# Editing a nanobody against a Clostridioides difficile oxidoreductase

The target is an SDR family NAD(P)-dependent oxidoreductase from Clostridioides difficile.

Target sequence: MRKVALVVGGGRSLGEYLSKHLAKVGYNVAIADLNEDNAKKVAEEIKTEFGCKSVGYGCNAIDERQVISTVKAIENDFDRIDLLVYNAGVAVSNKLTDFGY

Starting nanobody, numbered sequentially along the chain: EVQLVESGGGLVQPGGSLRLSCAASGRTFSTFLMGWYRQAPGKGRELVAGIFVLDDGTGYADSVKGRFTISRDNAKNTLYLQMNSLRPEDTAVYYCAFFPSTKRPGIIVLPQYWGQGTLVTVSS

Here is the predicted structure of the unmutated complex.
Amino acid sequence: MRKVALVVGGGRSLGEYLSKHLAKVGYNVAIADLNEDNAKKVAEEIKTEFGCKSVGYGCNAIDERQVISTVKAIENDFDRIDLLVYNAGVAVSNKLTDFGY
Amino acid sequence: EVQLVESGGGLVQPGGSLRLSCAASGRTFSTFLMGWYRQAPGKGRELVAGIFVLDDGTGYADSVKGRFTISRDNAKNTLYLQMNSLRPEDTAVYYCAFFPSTKRPGIIVLPQYWGQGTLVTVSS
């Protein structure tokens, strides 16, 4: 089963580079970004260039409810999250795959 | 056990330069990404530069692109951050962090190994 990476802030800047590089090295990539259109654009580029599964999500990473909703959507779409890379705005005291808030 | 030790921080005037180092020691582990985070007072940690181990591919946050350069020395097991044209907003504690190759499916892995950080203060 192909491993899945979630990149928070993956629709811009360093996050876009990281998302594409993770796809290059064999991950399916979930991309969360405040700008949903940017996340979806990067996901489509990944699918085209690397032929792997990628989905973009709009998410304000400092809003816990949006983070929970987004993680649930990703688990629904990909069945797993094996790696998290975050660039900013995520509360580091909480694990994103744990829903026992 | 891996230990990460950052060094090279200090007080510098705006426009100045610093070179941060991160020495890794202890048992080796599979790493796919190494990076520098920074944390300004009252802010969360943000990733400012990353380097992929497999191909030395590098990426930078827009806020530091063109001013900061990440590099590593495999022979010395050391990660570097060259910081040029420093600005007051670069003031932060800088941490190196290593992302291991995945260990467990279905669990989000934050950077597993962090150093203690090195303080960079940019002030006149």

Every structure and binding effect here comes from a computational model's assessment of the interface, and none is measured.

## Variant 1

Phe52Ile/Gly57Ile, both in the binder's CDR2, is predicted to diminish binding. Phe52 normally rests against the target's helical Tyr17, Leu18, His21 and Leu22, while the Gly57 backbone hydrogen-bonds to target Tyr17. The variant has no reliable pose, so either the lost ring or the added bulk could be responsible. The starting sequence remains the working design.

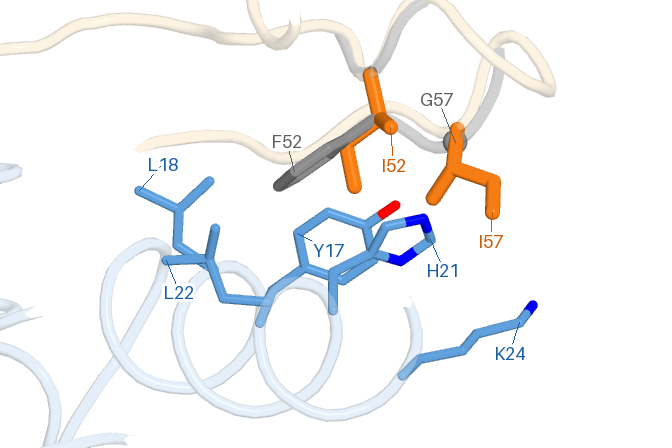
Phe52Ile/Gly57Ile laid onto the earlier pose near target Tyr17, Leu18, His21 and Leu22, with old side chains gray, new ones orange and target residues blue. Dashes in these pictures mark polar contacts in a single prediction; the description keeps to bonds found in a majority of the models.

## Variant 2

Leu110Ile, in CDR3, leaves predicted binding essentially unchanged. Leucine only grazes target Tyr86, whereas isoleucine packs against Leu84 on the same strand, and binder Phe32 picks up target Tyr27. These contacts bring no clear benefit, and the edit is set aside.

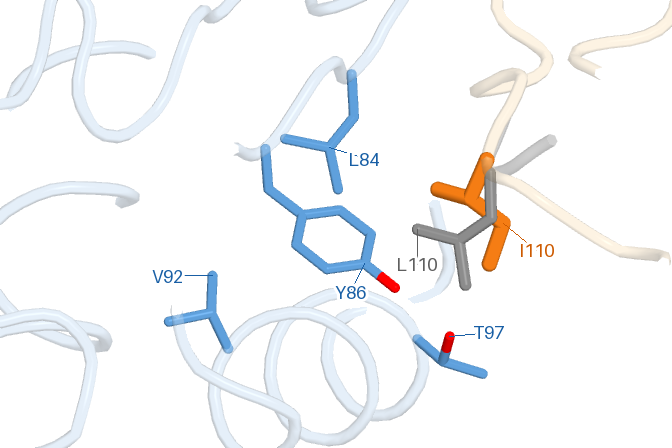
Leu110Ile beside target Leu84 and Tyr86.

## Variant 3

Phe52Ser/Gly59Ala is predicted to diminish binding and is dropped. Gly59 has only slight contact with target Leu14 and Tyr17, and the model cannot place the variant confidently. Serine probably leaves the greasy patch under binder Phe52 uncovered, though the alanine may contribute.

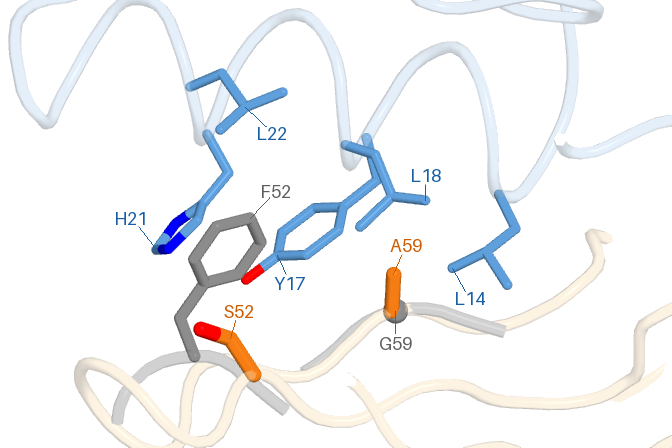
Phe52Ser/Gly59Ala near target Leu14, Tyr17, Leu18, His21 and Leu22.

## Variant 4

Thr58Ser/Leu110Ile is predicted to boost binding and becomes the working design. In CDR2, Ser58 retains threonine's backbone hydrogen bond to target Tyr17, and Ile110 again meets target Leu84. Binder Val109 gains a backbone hydrogen bond with target Asp82, and binder Phe32 reaches target Tyr27, although Phe52 loses target Tyr17. Since Leu110Ile alone is neutral, the gain seems to need the serine, by itself or in combination.

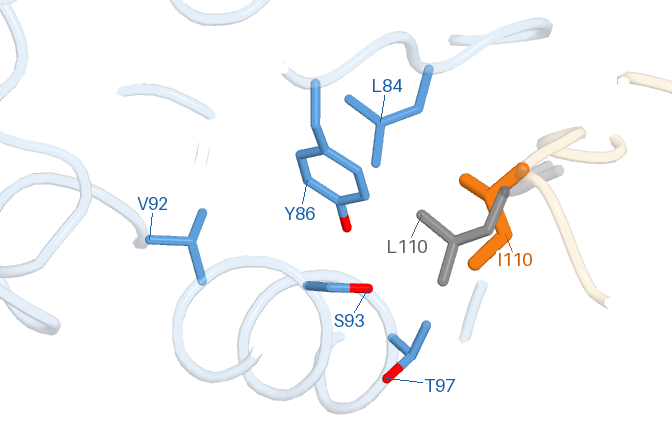
Leu110Ile near target Leu84, Tyr86 and Thr97.

## Variant 5

With Asp55Asn in CDR2, predicted binding is sharply diminished. Asp55 hydrogen-bonds to target His21 and, in the starting design, also forms a salt bridge with target Lys24. Asparagine is similar in size but neutral, and yields no trustworthy pose, suggesting that the negative charge matters here. Asp55 stays.

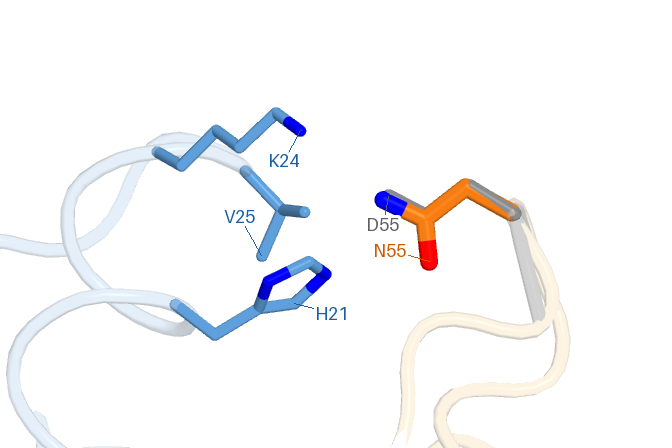
Asp55Asn laid onto the earlier pose beside target His21, Lys24 and Val25.

## Variant 6

Phe99Trp, in the binder's CDR3, is predicted to boost binding and joins the working design. Phenylalanine contacts target Val85. Tryptophan keeps that contact, extends to target Leu83 and hydrogen-bonds to the backbone of target Leu84. The indole likely suits this strand because it offers both a broad nonpolar face and an NH donor.

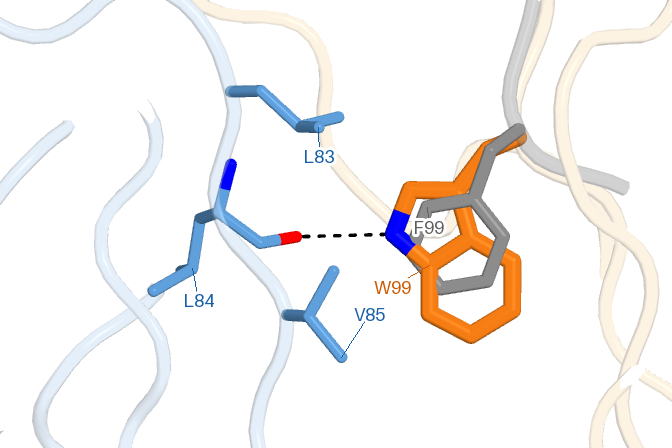
Phe99Trp against target Leu83, Leu84 and Val85.

## Variant 7

Gly106Ser, also in CDR3, is predicted to diminish binding greatly and is discarded. Glycine lightly touches target Arg80, Gly100 and Tyr101, while serine brushes Ile81 and Asp82 instead. Binder Val109 also loses its backbone bond to target Asp82. Glycine may allow a loop shape that holds CDR3 against the target.

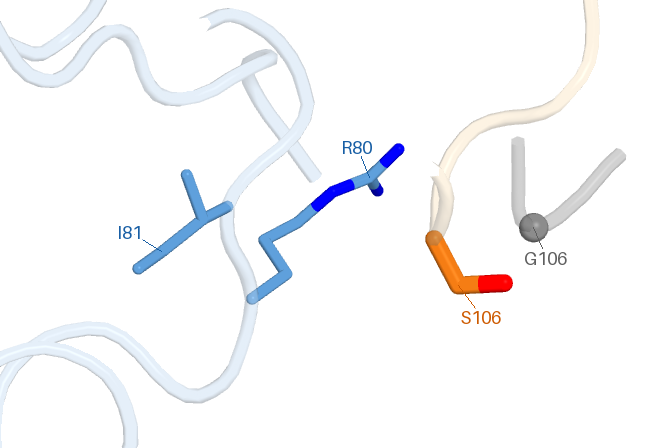
Gly106Ser near target Arg80 and Ile81.

## Variant 8

A large drop in binding is predicted for Gly50Lys, in CDR2. Glycine just reaches target Leu14, and with lysine no dependable pose emerges. A long, charged side chain probably fits poorly in this tight, nonpolar spot, so the glycine is retained.

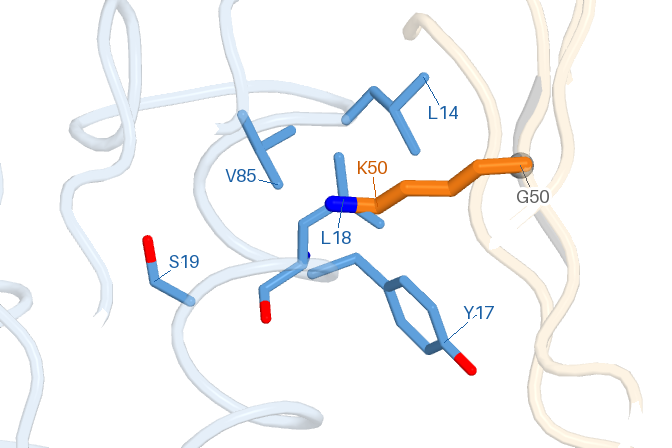
Gly50Lys laid onto the earlier pose near target Leu14, Tyr17, Leu18 and Val85.

## Variant 9

Gly50Leu/Pro111Val is predicted to diminish binding severely and is not kept. Leu50 does pack against target Leu14, but Val111, in CDR3, loses proline's contact with target Tyr86. The pose shifts: binder Asp62 leaves target Ser13, and binder Arg104 replaces Ile108 against target Tyr101. Crowding at position 50 would agree with the lysine result, but losing the proline could matter as much.

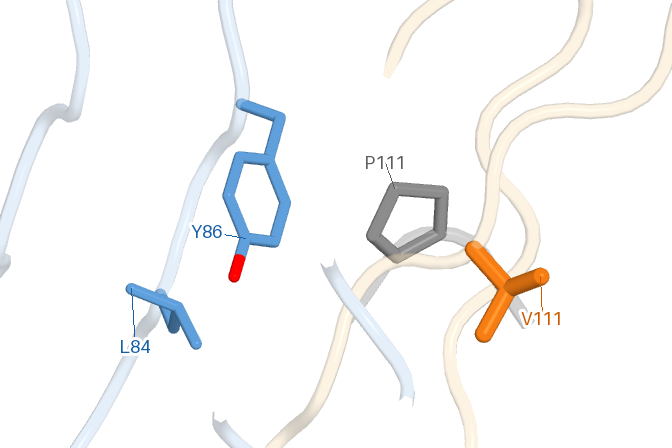
Pro111Val beside target Leu84 and Tyr86.

## Variant 10

Leu33Met/Ser58Pro strongly diminishes predicted binding and is dropped. Leu33, in CDR1, only skims target Val85, while the Ser58 backbone bonds to target Tyr17. Proline lacks a backbone NH and restricts the chain, which could disrupt that bond. Without a credible pose or separate edits, the cause stays uncertain.

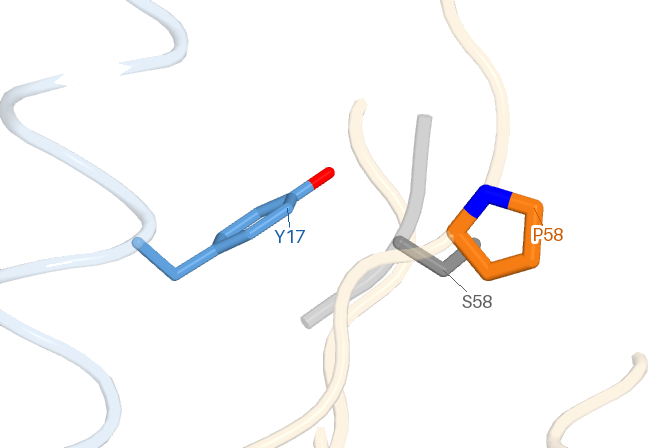
Ser58Pro beside target Tyr17.

## Variant 11

Phe32Leu, in CDR1, is predicted to boost binding and is carried forward. Leucine keeps phenylalanine's contacts with target Tyr27 and Leu83 but gives up Leu22, and binder Phe52 regains target Tyr17. The smaller side chain may let neighboring residues settle better against the helix.

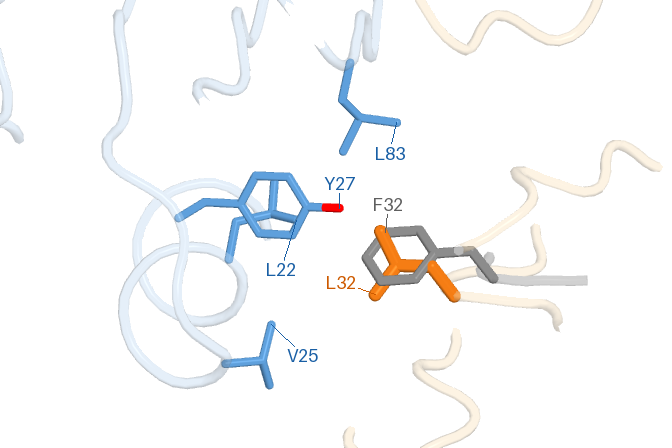
Phe32Leu among target Leu22, Val25, Tyr27 and Leu83.

## Variant 12

Gly57Val/Ile108Arg is predicted to diminish binding, so the working design stands. Val57 packs against target Tyr17 and His21, which glycine only grazes. In CDR3, Arg108 forms a salt bridge with target Glu75 and contacts Gly100 and Tyr101, but abandons isoleucine's packing on Ile81, Asp82, Leu83 and Leu96.

Binder Ser101 and Lys103 gain polar contacts with target Lys3 and Asp82, respectively. Meanwhile binder Phe52, Leu54 and Val109 lose their respective contacts with target Tyr17, Val25 and Asp82. The new polar contacts apparently cannot repay these losses, though neither edit is isolated.

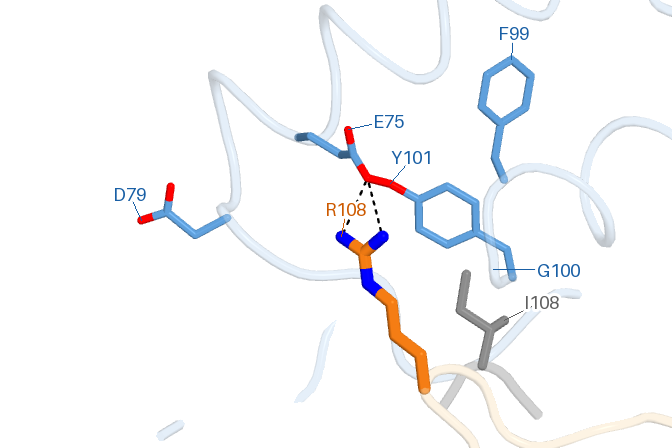
Ile108Arg near target Glu75, Gly100 and Tyr101, with the old binder laid onto the new pose.

## Variant 13

For Leu54Ile/Tyr113Phe the model predicts a boost in binding, and both edits enter the working design. In CDR2, Ile54 touches target Val25 less than leucine does. Neither residue at CDR3 position 113 makes a lasting target contact, and binder Phe52 loses target Tyr17. The contacts do not explain this gain.

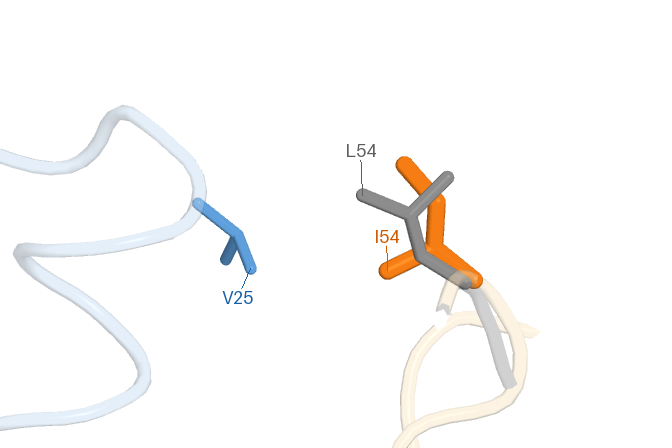
Leu54Ile beside target Val25.

## Variant 14

Leu33Tyr/Phe52Trp is predicted to diminish binding substantially and is discarded. Leu33 lies lightly against target Leu18 and Val85, and Phe52 covers target Leu18, His21 and Leu22. Two larger side chains may overfill the space around target Leu18, but the model finds no convincing pose to confirm this.

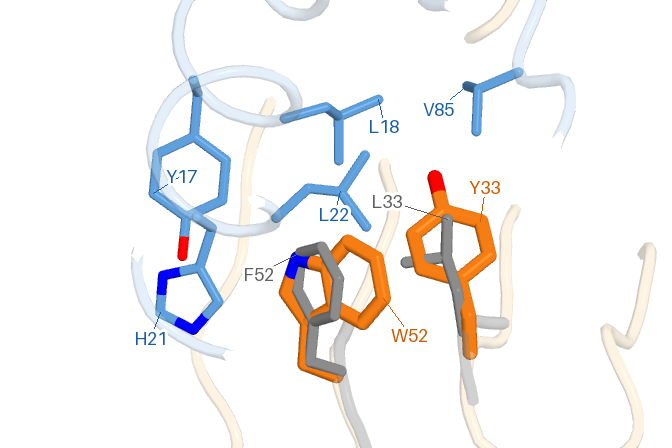
Leu33Tyr/Phe52Trp laid onto the earlier pose near target Leu18, His21, Leu22 and Val85.

## Variant 15

Leu32Phe/Gly57Ala makes little difference to predicted binding and is not adopted. Phe32 recovers target Leu22, and Ala57 packs against target His21. Because leucine does better than phenylalanine in variant 11, the alanine may be offsetting a cost at position 32.

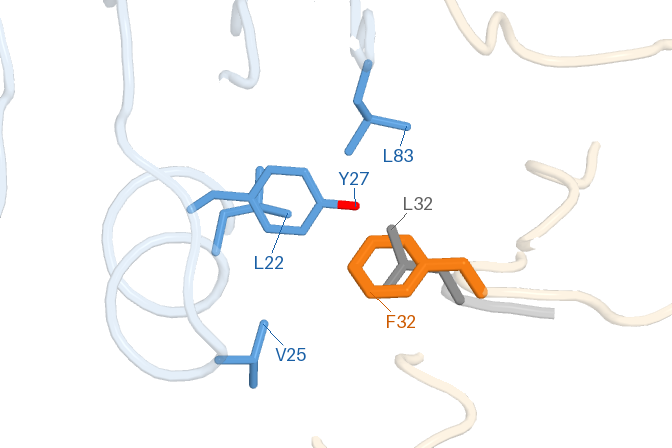
Leu32Phe among target Leu22, Val25, Tyr27 and Leu83.

## Variant 16

Under Gly57Ser/Ser58Thr, predicted binding holds about level. Ser57 hydrogen-bonds to target Tyr17 through both backbone and side chain, and packs against target His21. Thr58 preserves serine's backbone bond, and binder Phe52 regains target Tyr17. The extra contacts give no net advantage, so the working design is unchanged.

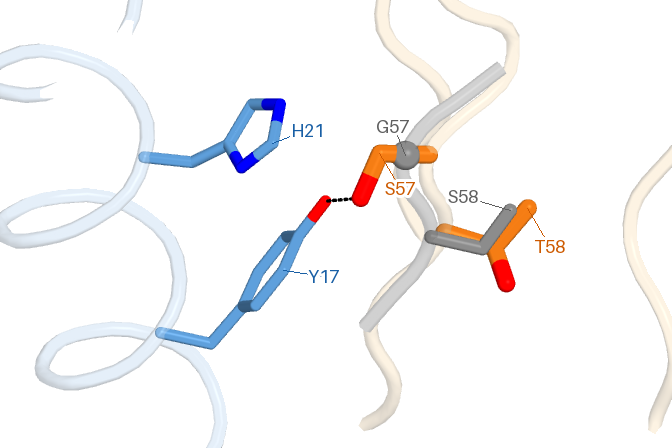
Gly57Ser/Ser58Thr beside target Tyr17 and His21.

## What the predictions favor

The best design is variant 13, carrying Phe32Leu/Leu54Ile/Thr58Ser/Phe99Trp/Leu110Ile/Tyr113Phe. Its modelled interface is confident, and it is predicted to bind far better than the start.

Final sequence: EVQLVESGGGLVQPGGSLRLSCAASGRTFSTLLMGWYRQAPGKGRELVAGIFVIDDGSGYADSVKGRFTISRDNAKNTLYLQMNSLRPEDTAVYYCAFWPSTKRPGIIVIPQFWGQGTLVTVSS

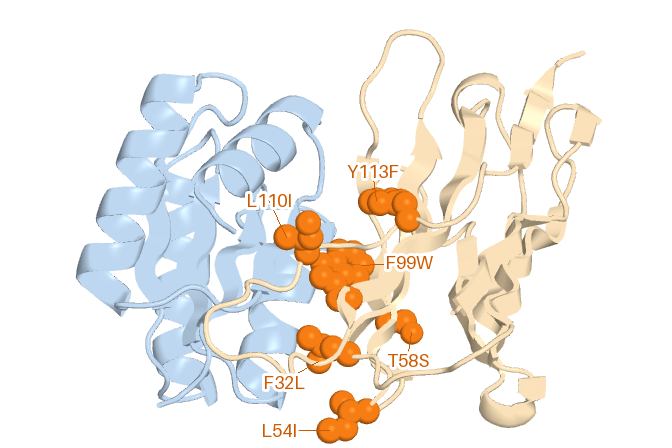
The final complex, with the target pale blue, the binder pale orange and side chains that differ from the start as orange spheres.

Along the target's Leu83–Tyr86 strand, the predictions favor nonpolar packing combined with backbone hydrogen bonds. Binder Trp99 supplies both, as does Val109, which pairs with target Asp82 and Leu84. Binder Leu32, Ile108, Ile110 and Pro111 add hydrophobic cover. From the framework, Tyr37, Leu47 and Asp62 hydrogen-bond to target Tyr86, Asn87 and Ser13, respectively, though none of the three is varied.

Against the target's helix, the preferred binder has phenylalanine at 52, a negative charge at 55 beside target His21, and serine at 58 with its backbone bonded to target Tyr17. Position 57 appears to tolerate glycine, alanine or serine.

The clearest things to avoid in the binder are neutralizing Asp55, putting lysine at 50 and replacing Gly106 with serine. Paired edits also argue, less directly, against replacing Leu33, Phe52 or Pro111, and against leucine at 50, branched residues at 57, proline at 58 and arginine at 108. Extra contacts alone do not reliably boost predicted binding, especially when they displace existing packing or backbone bonds.